Mutations in a nanobody against a U-box domain-containing protein

The surface that the binder covers is a compact patch of helix and loop with one strand residue at its edge, greasy across the middle and dotted with basic side chains. It belongs to a U-box domain-containing protein from Streblomastix strix; U-box domains are best known from ubiquitin ligases. The binder was a nanobody, and its three CDR loops supplied most of the contacts. Structures and binding effects alike were model predictions, so experiments might disagree. Residues are numbered sequentially along each chain, not by an antibody scheme.

Target sequence: MDPTREECERLQLLCGATHMIMVRPFKAPNGKYYDFINIQNYLGSKNSKAPDGSKLSMRDLKLDEDKQMEIQVFVMEHPNHPLIPKDYHEQMARLMK
Starting nanobody: QVQLQESGGGLVQAGGSLRLSCAASGSISGIVNTDWDRQAPGKQRELVATIWSNGFINYADSVKGRFTISRDNAKNTVYLQMNSLKPEDTAVYYCNALYLDSRGRLYDYWGQGTQVTVSS

This is the structural model for those sequences.
Amino acid sequence: MDPTREECERLQLLCGATHMIMVRPFKAPNGKYYDFINIQNYLGSKNSKAPDGSKLSMRDLKLDEDKQMEIQVFVMEHPNHPLIPKDYHEQMARLMK
Amino acid sequence: QVQLQESGGGLVQAGGSLRLSCAASGSISGIVNTDWDRQAPGKQRELVATIWSNGFINYADSVKGRFTISRDNAKNTVYLQMNSLKPEDTAVYYCNALYLDSRGRLYDYWGQGTQVTVSS
């Protein structure tokens, strides 16, 4: 049985820009999480404004390696979860090269 | 580690043009973006233009239509073409490059700056 969106939100598994499961979770100073590729695209297209309207620079983000591991375990346990990006495994394969 | 070297500054009359260069050397994989910032005497540093590795380009409103940022990947150099220069463009211009390393850490590097002076 797959966790609900609300459960995924409570577990902080979702990108603040796309609301999908993250591949590389970066944490902002305000505690919000963003997937690296998606926040890079968002900030580039929105003149450095975060989805919550705050100013955000990429240089203020930090990879959360524990969260990344947690997401990888989640994906192994729920491989068909609807919030997993279609290209999740393609992205992971590129990171592992 | 990365070293950045700005060049191309100088004295120019209003309405004139300059092209700034920011050449990167050292370990240069993992680029996220390169910024041009400027700081005029007595003012805070302001962002002028950004070129992102994914192709996006941003400009400050004060320079839109006059300045163009571009990149030559073969030379690892980012350019700022500054046209229709005004006295208020007078400042020290700095480049800043943001890199992502293989462990997921973000680092930035700054050049030492190049002076641009626009006379009326």

In the starting pose, CDR2 covered one side of the patch. Trp52 lay against Gln40, Leu43, Gly44 and Met58 of the target, and Phe56 sat on Asn41, Gly44 and Ser45. CDR3 covered the other side, with Leu100 on Phe26 and Phe36, Leu106 on Phe26 and Leu61, and Asp108 in a salt bridge with Arg59. Each trial below was compared with the best design so far, the parent.

Trial 1. The predicted affinity of the variant with glycine 104 to aspartate and leucine 106 to phenylalanine, both in CDR3, came out ahead of the parent's. Gly104 had only brushed Phe26 and Leu63; Asp104 rested on both and formed a salt bridge with the target's Arg24. Phe106 kept Phe26 and Leu61 and added Phe36, Met58 and Arg59. The larger aromatic ring probably suited this greasy cluster, though the two mutations were not separated. Both were carried forward.

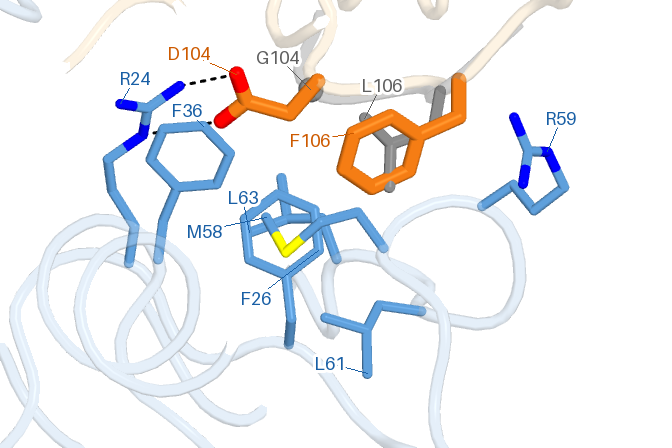
Leucine 106 to phenylalanine and glycine 104 to aspartate, old side chains gray and new ones orange, near Arg24, Phe26, Phe36 and Arg59 of the target in blue. In every panel, a dashed line is a polar contact in that particular model; a bond that most other predictions lack is treated as absent in the text.

Trial 2. In our computational screen, phenylalanine 56 to valine with leucine 100 to arginine was predicted to weaken binding greatly. Phe56 had covered Asn41, Gly44 and Ser45, and Leu100 had rested on Phe36. The model found no reliable placement for the variant. Arginine probably put an unwelcome charge beside Phe36. The parent stayed.

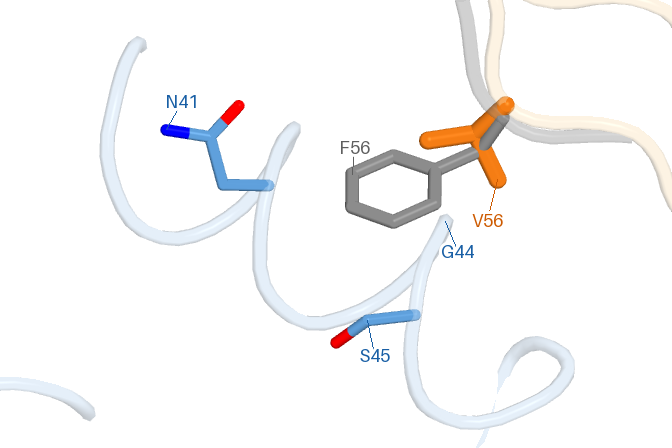
Phenylalanine 56 to valine, laid onto the parent's pose, with Asn41, Gly44 and Ser45 of the target.

Trial 3. The computed annotation for aspartate 104 to asparagine with phenylalanine 106 to serine was strongly affinity-reducing. In the parent, Asp104 paired with Arg24 and Phe106 spanned Phe26, Phe36, Met58, Arg59 and Leu61. No trustworthy pose emerged for the replacements. Small, polar serine was likely a poor substitute for an aromatic ring there. The parent was kept.

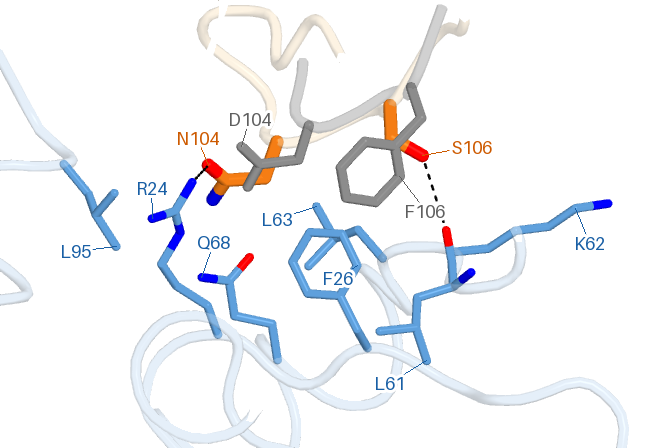
Aspartate 104 to asparagine and phenylalanine 106 to serine, with Arg24, Phe26, Leu61 and Leu63 of the target.

Trial 4. Versus the parent, the variant with leucine 100 to valine and aspartate 104 to threonine was predicted to bind far worse. Leu100 had met Phe36, while Asp104 had held Arg24 and touched Phe26 and Leu63. The variant's own contacts could not be modelled with confidence. Threonine carries no charge to pair with Arg24, which may have contributed. The parent was unchanged.

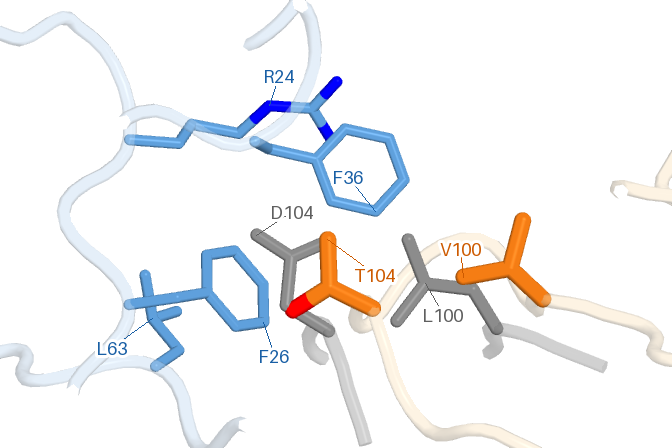
Leucine 100 to valine and aspartate 104 to threonine, with Arg24, Phe26, Phe36 and Leu63 of the target.

Trial 5. Per the model, binding after tryptophan 52 to histidine and phenylalanine 56 to serine, both in CDR2, moved sharply downward relative to the parent. Trp52 had covered Gln40, Leu43, Gly44 and Met58, and Phe56 had covered Asn41, Gly44 and Ser45. The new pose was too uncertain to read. Both replacements were smaller and more polar, which probably cost packing. The parent remained.

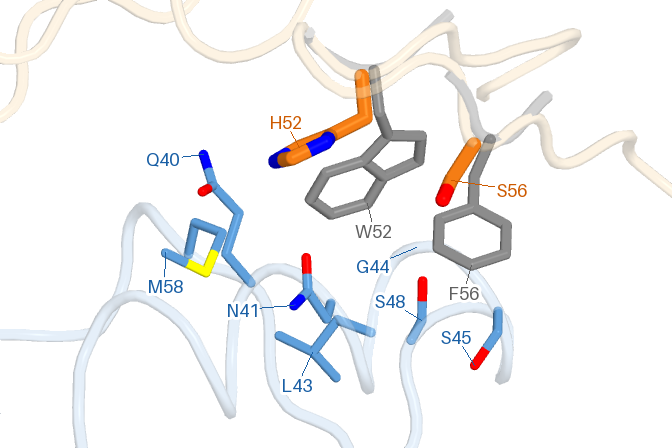
Tryptophan 52 to histidine and phenylalanine 56 to serine, with Gln40, Leu43, Gly44 and Met58 of the target.

Trial 6. The predicted affinity of the variant with tryptophan 52 to serine and leucine 100 to tryptophan came out far behind the parent's. The first mutation removed the ring system over Gln40, Leu43, Gly44 and Met58; the second put a bulkier one where Leu100 had met Phe36. Neither new side chain could be placed dependably. Serine was probably too small to fill the space left by Trp52. The parent stood.

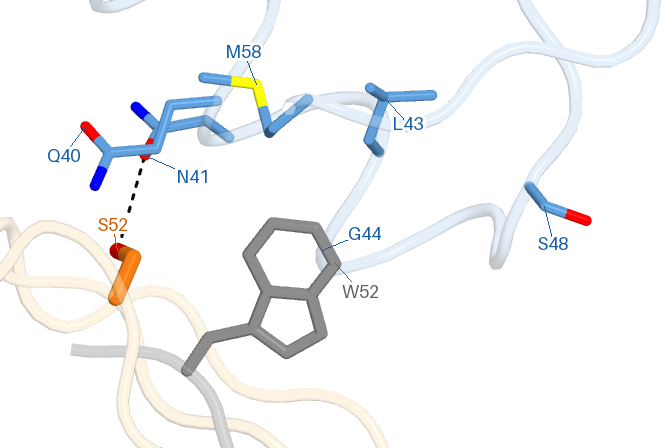
Tryptophan 52 to serine, with Gln40, Leu43, Gly44 and Met58 of the target.

Trial 7. In our computational screen, asparagine 58 to tyrosine with aspartate 108 to lysine was predicted to weaken binding greatly. The Asn58 side chain had hydrogen-bonded to the backbone of Gly44, and Asp108 had formed a salt bridge with Arg59. The model gave no dependable view of what replaced them. Lysine near Arg59 would set two positive charges against each other, a likely penalty. The parent was retained.

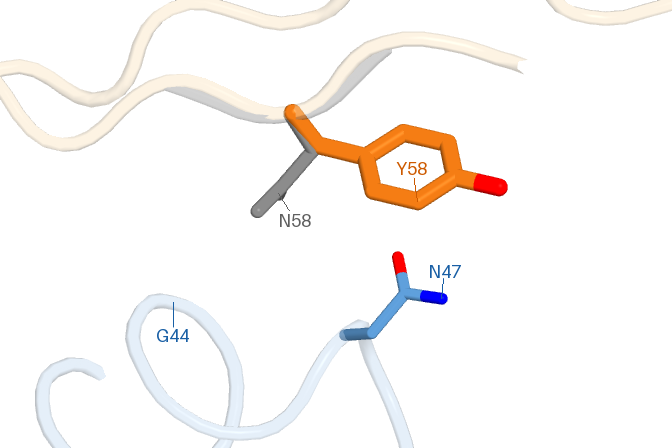
Asparagine 58 to tyrosine, laid onto the parent's pose, with Gly44 and Asn47 of the target.

Trial 8. The computed annotation for phenylalanine 56 to leucine with aspartate 104 to asparagine was strongly affinity-reducing. This pose was readable: Leu56 kept Asn41 and Gly44 but lost Ser45, while Asn104 kept Leu63, lost Phe26 and exchanged the Arg24 salt bridge for a hydrogen bond. Elsewhere, Asp35 gained a salt bridge with Arg59 and Ser53 lost a hydrogen bond to Gln40. Losing the charge at 104 may have mattered, but contacts this similar do not fully explain so large a drop. The parent stayed.

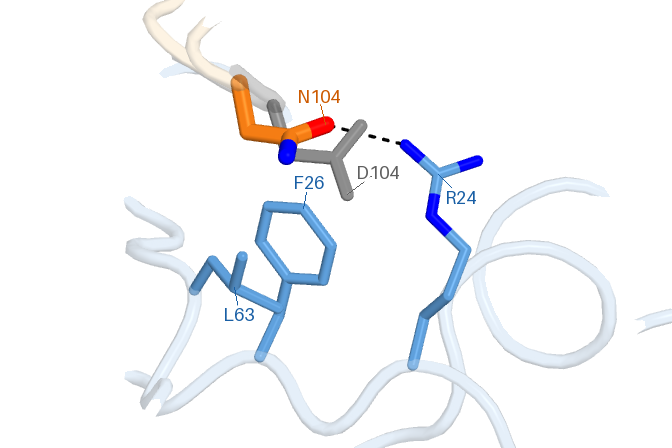
Aspartate 104 to asparagine, with Arg24, Phe26 and Leu63 of the target.

Trial 9. Versus the parent, the variant with phenylalanine 106 to leucine and aspartate 108 to glutamine was predicted to bind far worse. The first mutation restored the starting residue in place of the ring over Phe26, Phe36, Met58, Arg59 and Leu61; the second altered the partner of Arg59. The predicted pose was unreliable. Neutral glutamine could not have kept the salt bridge, a plausible part of the loss. The parent was kept.

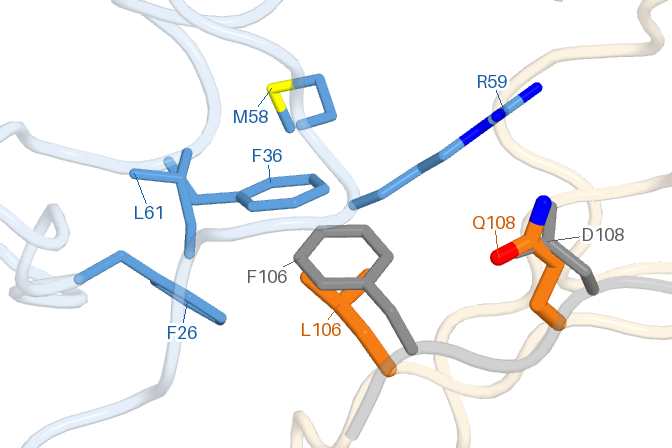
Phenylalanine 106 to leucine and aspartate 108 to glutamine, with Phe26, Phe36, Met58, Arg59 and Leu61 of the target.

Trial 10. Per the model, binding after asparagine 54 to arginine and phenylalanine 106 to asparagine moved sharply downward relative to the parent. Asn54 had hydrogen-bonded to Asn41, and Phe106 had covered the greasy cluster around Phe26 and Leu61. No settled arrangement was found for the new side chains. Polar asparagine probably fitted that cluster poorly. The parent was unchanged.

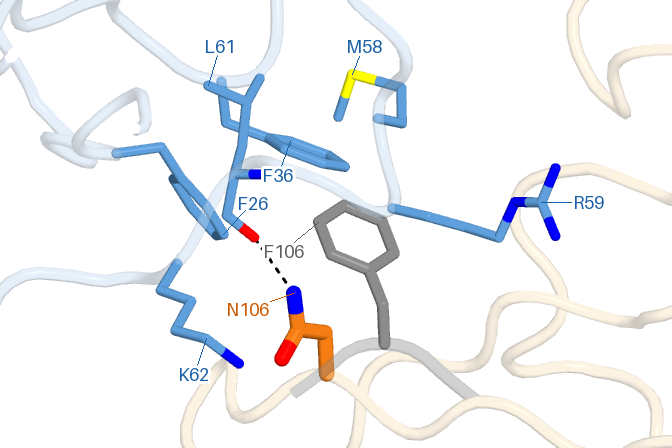
Phenylalanine 106 to asparagine, with Phe26, Phe36, Met58, Arg59 and Leu61 of the target.

Trial 11. The predicted affinity of the variant with asparagine 54 to serine and aspartate 108 to serine came out far behind the parent's. Asn54 had bonded to Asn41, and Asp108 had both touched Arg59 and paired with its charge. The variant's contacts stayed unresolved. Uncharged serine at 108 would have left Arg59 without that partner, a likely cost. The parent remained.

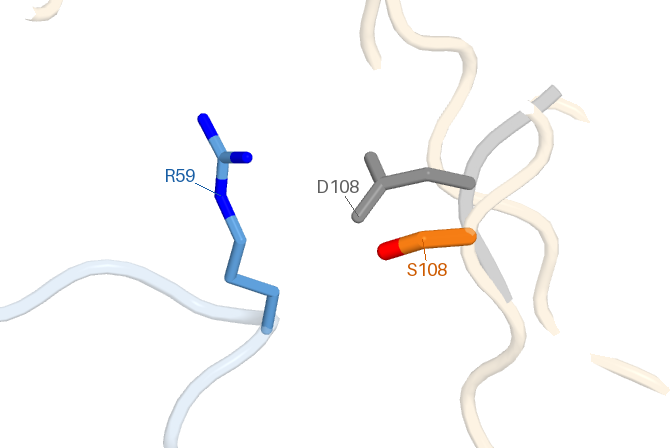
Aspartate 108 to serine, with Arg59 of the target.

Trial 12. In our computational screen, phenylalanine 56 to arginine with aspartate 104 to glycine was predicted to strengthen binding. The Arg56 side chain hydrogen-bonded to the backbones of Gln40 and Leu43 and still lay on Asn41. Gly104 gave up the Arg24 salt bridge but made a backbone-to-backbone hydrogen bond with Leu63. Asn33 and Asp35 gained hydrogen bonds to Ser45, and Asp35 a salt bridge with Lys46, while Trp52 lost Leu43, Asn58 lost Gly44 and Asn96 lost Arg59. Arginine's capacity for hydrogen bonding, which phenylalanine's side chain lacks, may have helped. Both mutations were carried forward, returning 104 to its starting residue.

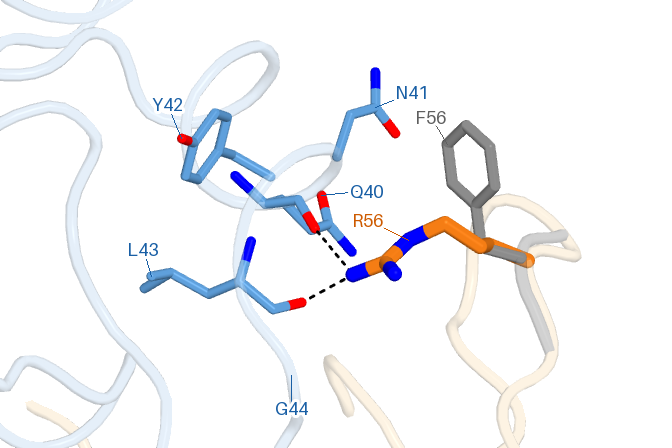
Phenylalanine 56 to arginine, the old binder laid onto the new pose, with Gln40, Asn41, Leu43 and Gly44 of the target.

Trial 13. The computed annotation for arginine 56 to histidine with arginine 103 to tyrosine was strongly affinity-reducing. His56 covered Asn41, Gly44 and Ser45 but lost the bonds to the Gln40 and Leu43 backbones, and Tyr103 lost a salt bridge with Glu65. The contacts of Asn33 and Asp35 with Ser45 and Lys46 vanished, while those of Trp52 with Leu43, Asn58 with Gly44 and Asn96 with Arg59 returned. Tyrosine's lack of charge probably explains the lost Glu65 pairing. The parent stayed.

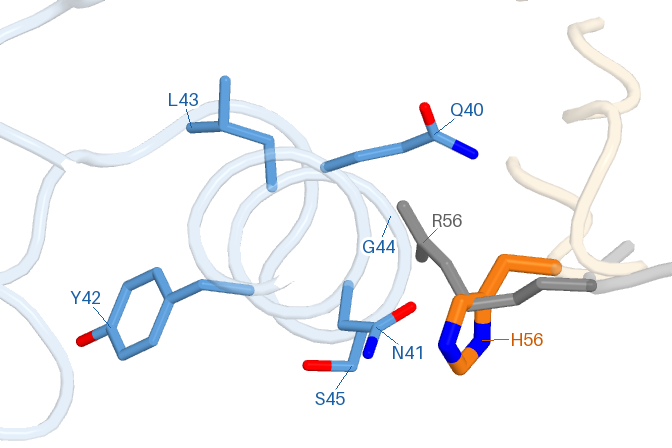
Arginine 56 to histidine, with Gln40, Asn41, Leu43, Gly44 and Ser45 of the target.

Trial 14. Versus the parent, the variant with serine 53 to valine and leucine 100 to isoleucine was predicted to bind better. Val53, like Ser53, only grazed Gln40, and Ile100 kept Leu100's place on Phe26 and Phe36. Three contacts disappeared: Asn33 with Ser45, Arg103 with Glu65, and the Gly104 backbone with Leu63. The contacts therefore do not explain the gain. Both mutations were carried forward.

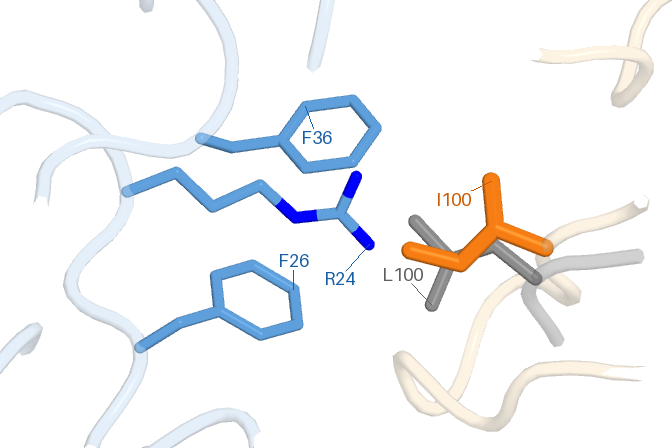
Leucine 100 to isoleucine, with Arg24, Phe26 and Phe36 of the target.

Trial 15. Per the model, binding after tryptophan 52 to tyrosine and glycine 104 to isoleucine moved sharply downward relative to the parent. Trp52 now covered Gln40, Leu43, Gly44, Ser45 and Met58, and Gly104 merely skirted Arg24, Phe26 and Leu63. The variant could not be positioned with confidence. Tyrosine is aromatic but smaller than tryptophan, so it may have covered less. The parent was retained.

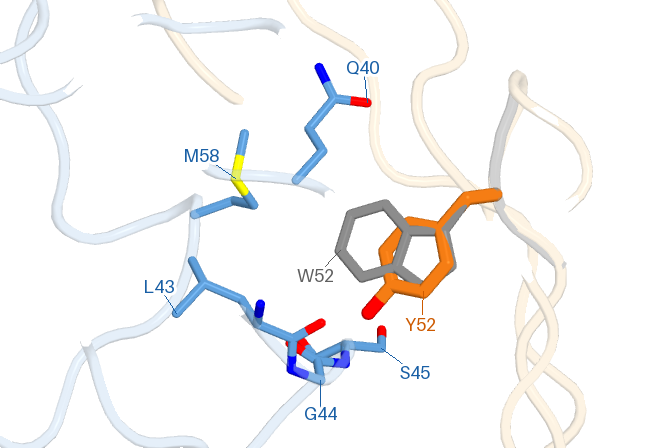
Tryptophan 52 to tyrosine, laid onto the parent's pose, with Gln40, Leu43, Gly44, Ser45 and Met58 of the target.

Trial 16. The predicted affinity of the variant with aspartate 35 to tyrosine, in CDR1, and arginine 56 to glycine came out far behind the parent's. Asp35 had bonded to Ser45 and paired with Lys46, and Arg56 had held the backbones of Gln40 and Leu43. Their replacements had no clear modelled position. Tyrosine lacks the negative charge that matched Lys46, a probable loss. The parent stood.

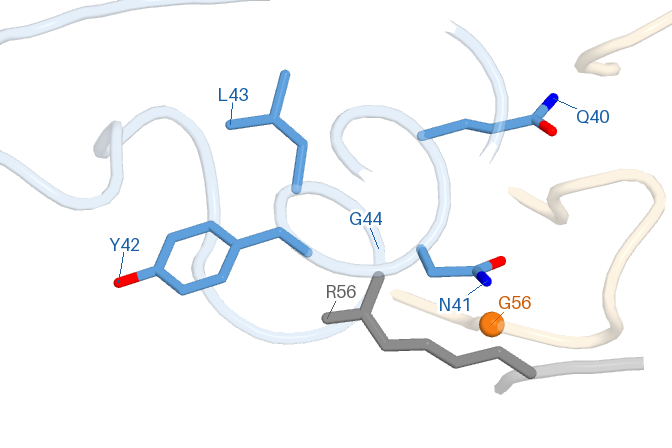
Arginine 56 to glycine, with Gln40, Asn41, Leu43 and Gly44 of the target.

Trial 17. In our computational screen, valine 53 to serine with arginine 56 to glycine was predicted to weaken binding greatly. Ser53 grazed Gln40 much as Val53 had, but Gly56 made no lasting contact with the target. Glycine has no side chain to replace arginine's hydrogen bonds, which probably accounts for part of the drop. The parent was kept.

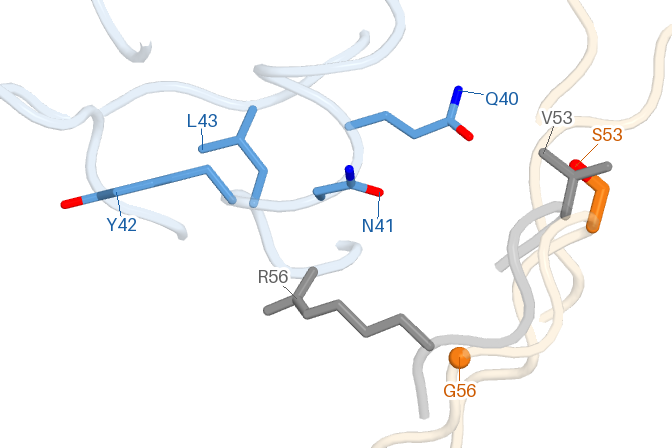
Arginine 56 to glycine and valine 53 to serine, with Gln40, Asn41 and Leu43 of the target.

Trial 18. The computed annotation for arginine 103 to threonine with phenylalanine 106 to leucine was strongly affinity-reducing. Arg103 had made only slight contact with Leu63 and Glu65, whereas Phe106 had reached Phe26, Phe36, Met58, Arg59 and Leu61. No firm pose was available for the variant. Leucine, smaller and without a ring, probably filled the cluster less well. The parent was unchanged.

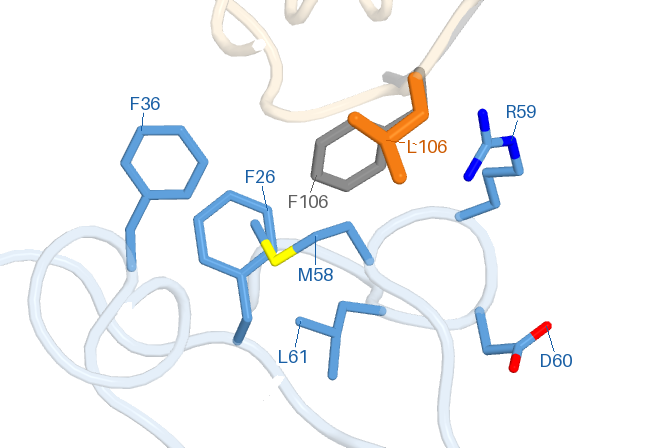
Phenylalanine 106 to leucine, laid onto the parent's pose, with Phe26, Phe36, Met58, Arg59 and Leu61 of the target.

The best design overall was therefore the one from trial 14, predicted to bind far better than the starting nanobody. It differed from the start by serine 53 to valine, phenylalanine 56 to arginine, leucine 100 to isoleucine and leucine 106 to phenylalanine.

Final nanobody: QVQLQESGGGLVQAGGSLRLSCAASGSISGIVNTDWDRQAPGKQRELVATIWVNGRINYADSVKGRFTISRDNAKNTVYLQMNSLKPEDTAVYYCNALYIDSRGRFYDYWGQGTQVTVSS

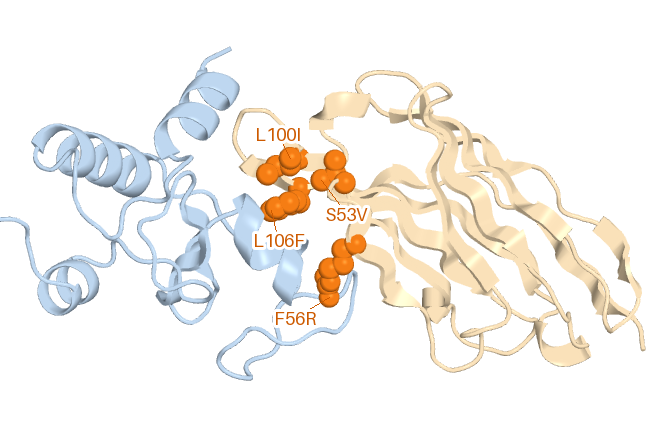
The whole final complex, target in pale blue and binder in pale orange, with the side chains that differ from the start as orange spheres.

What this target wants from a binder, as far as the predictions go, is a greasy centre held in place by well-matched polar and charged contacts. Because every trial paired two mutations, each lesson remains provisional.

At 52 the predictions favored tryptophan over Gln40, Leu43, Gly44 and Met58; histidine, serine and tyrosine all appeared in much weaker variants. At 106 they favored phenylalanine on the Phe26, Phe36 and Leu61 cluster, with leucine, serine and asparagine faring badly. At 100 a mid-sized greasy side chain, leucine or isoleucine, looked suitable against Phe36, while arginine, tryptophan and valine came with large losses.

Among the polar positions, aspartate at 108 matched Arg59, and lysine, glutamine and serine there all accompanied steep drops. Arginine at 56 was favored for its bonds to the Gln40 and Leu43 backbones; histidine and glycine did poorly in its place. Asparagine at 54, facing Asn41, and aspartate at 35, facing Lys46, also seemed worth keeping, on thinner evidence.

Position 104 was less settled: aspartate and glycine each appeared in improved designs, but asparagine, threonine and isoleucine did not. The benefit of valine at 53 was never isolated. The predictions advise against shrinking the aromatic residues at 52 and 106, placing positive charge near Arg59, or removing the negative charge that pairs with it.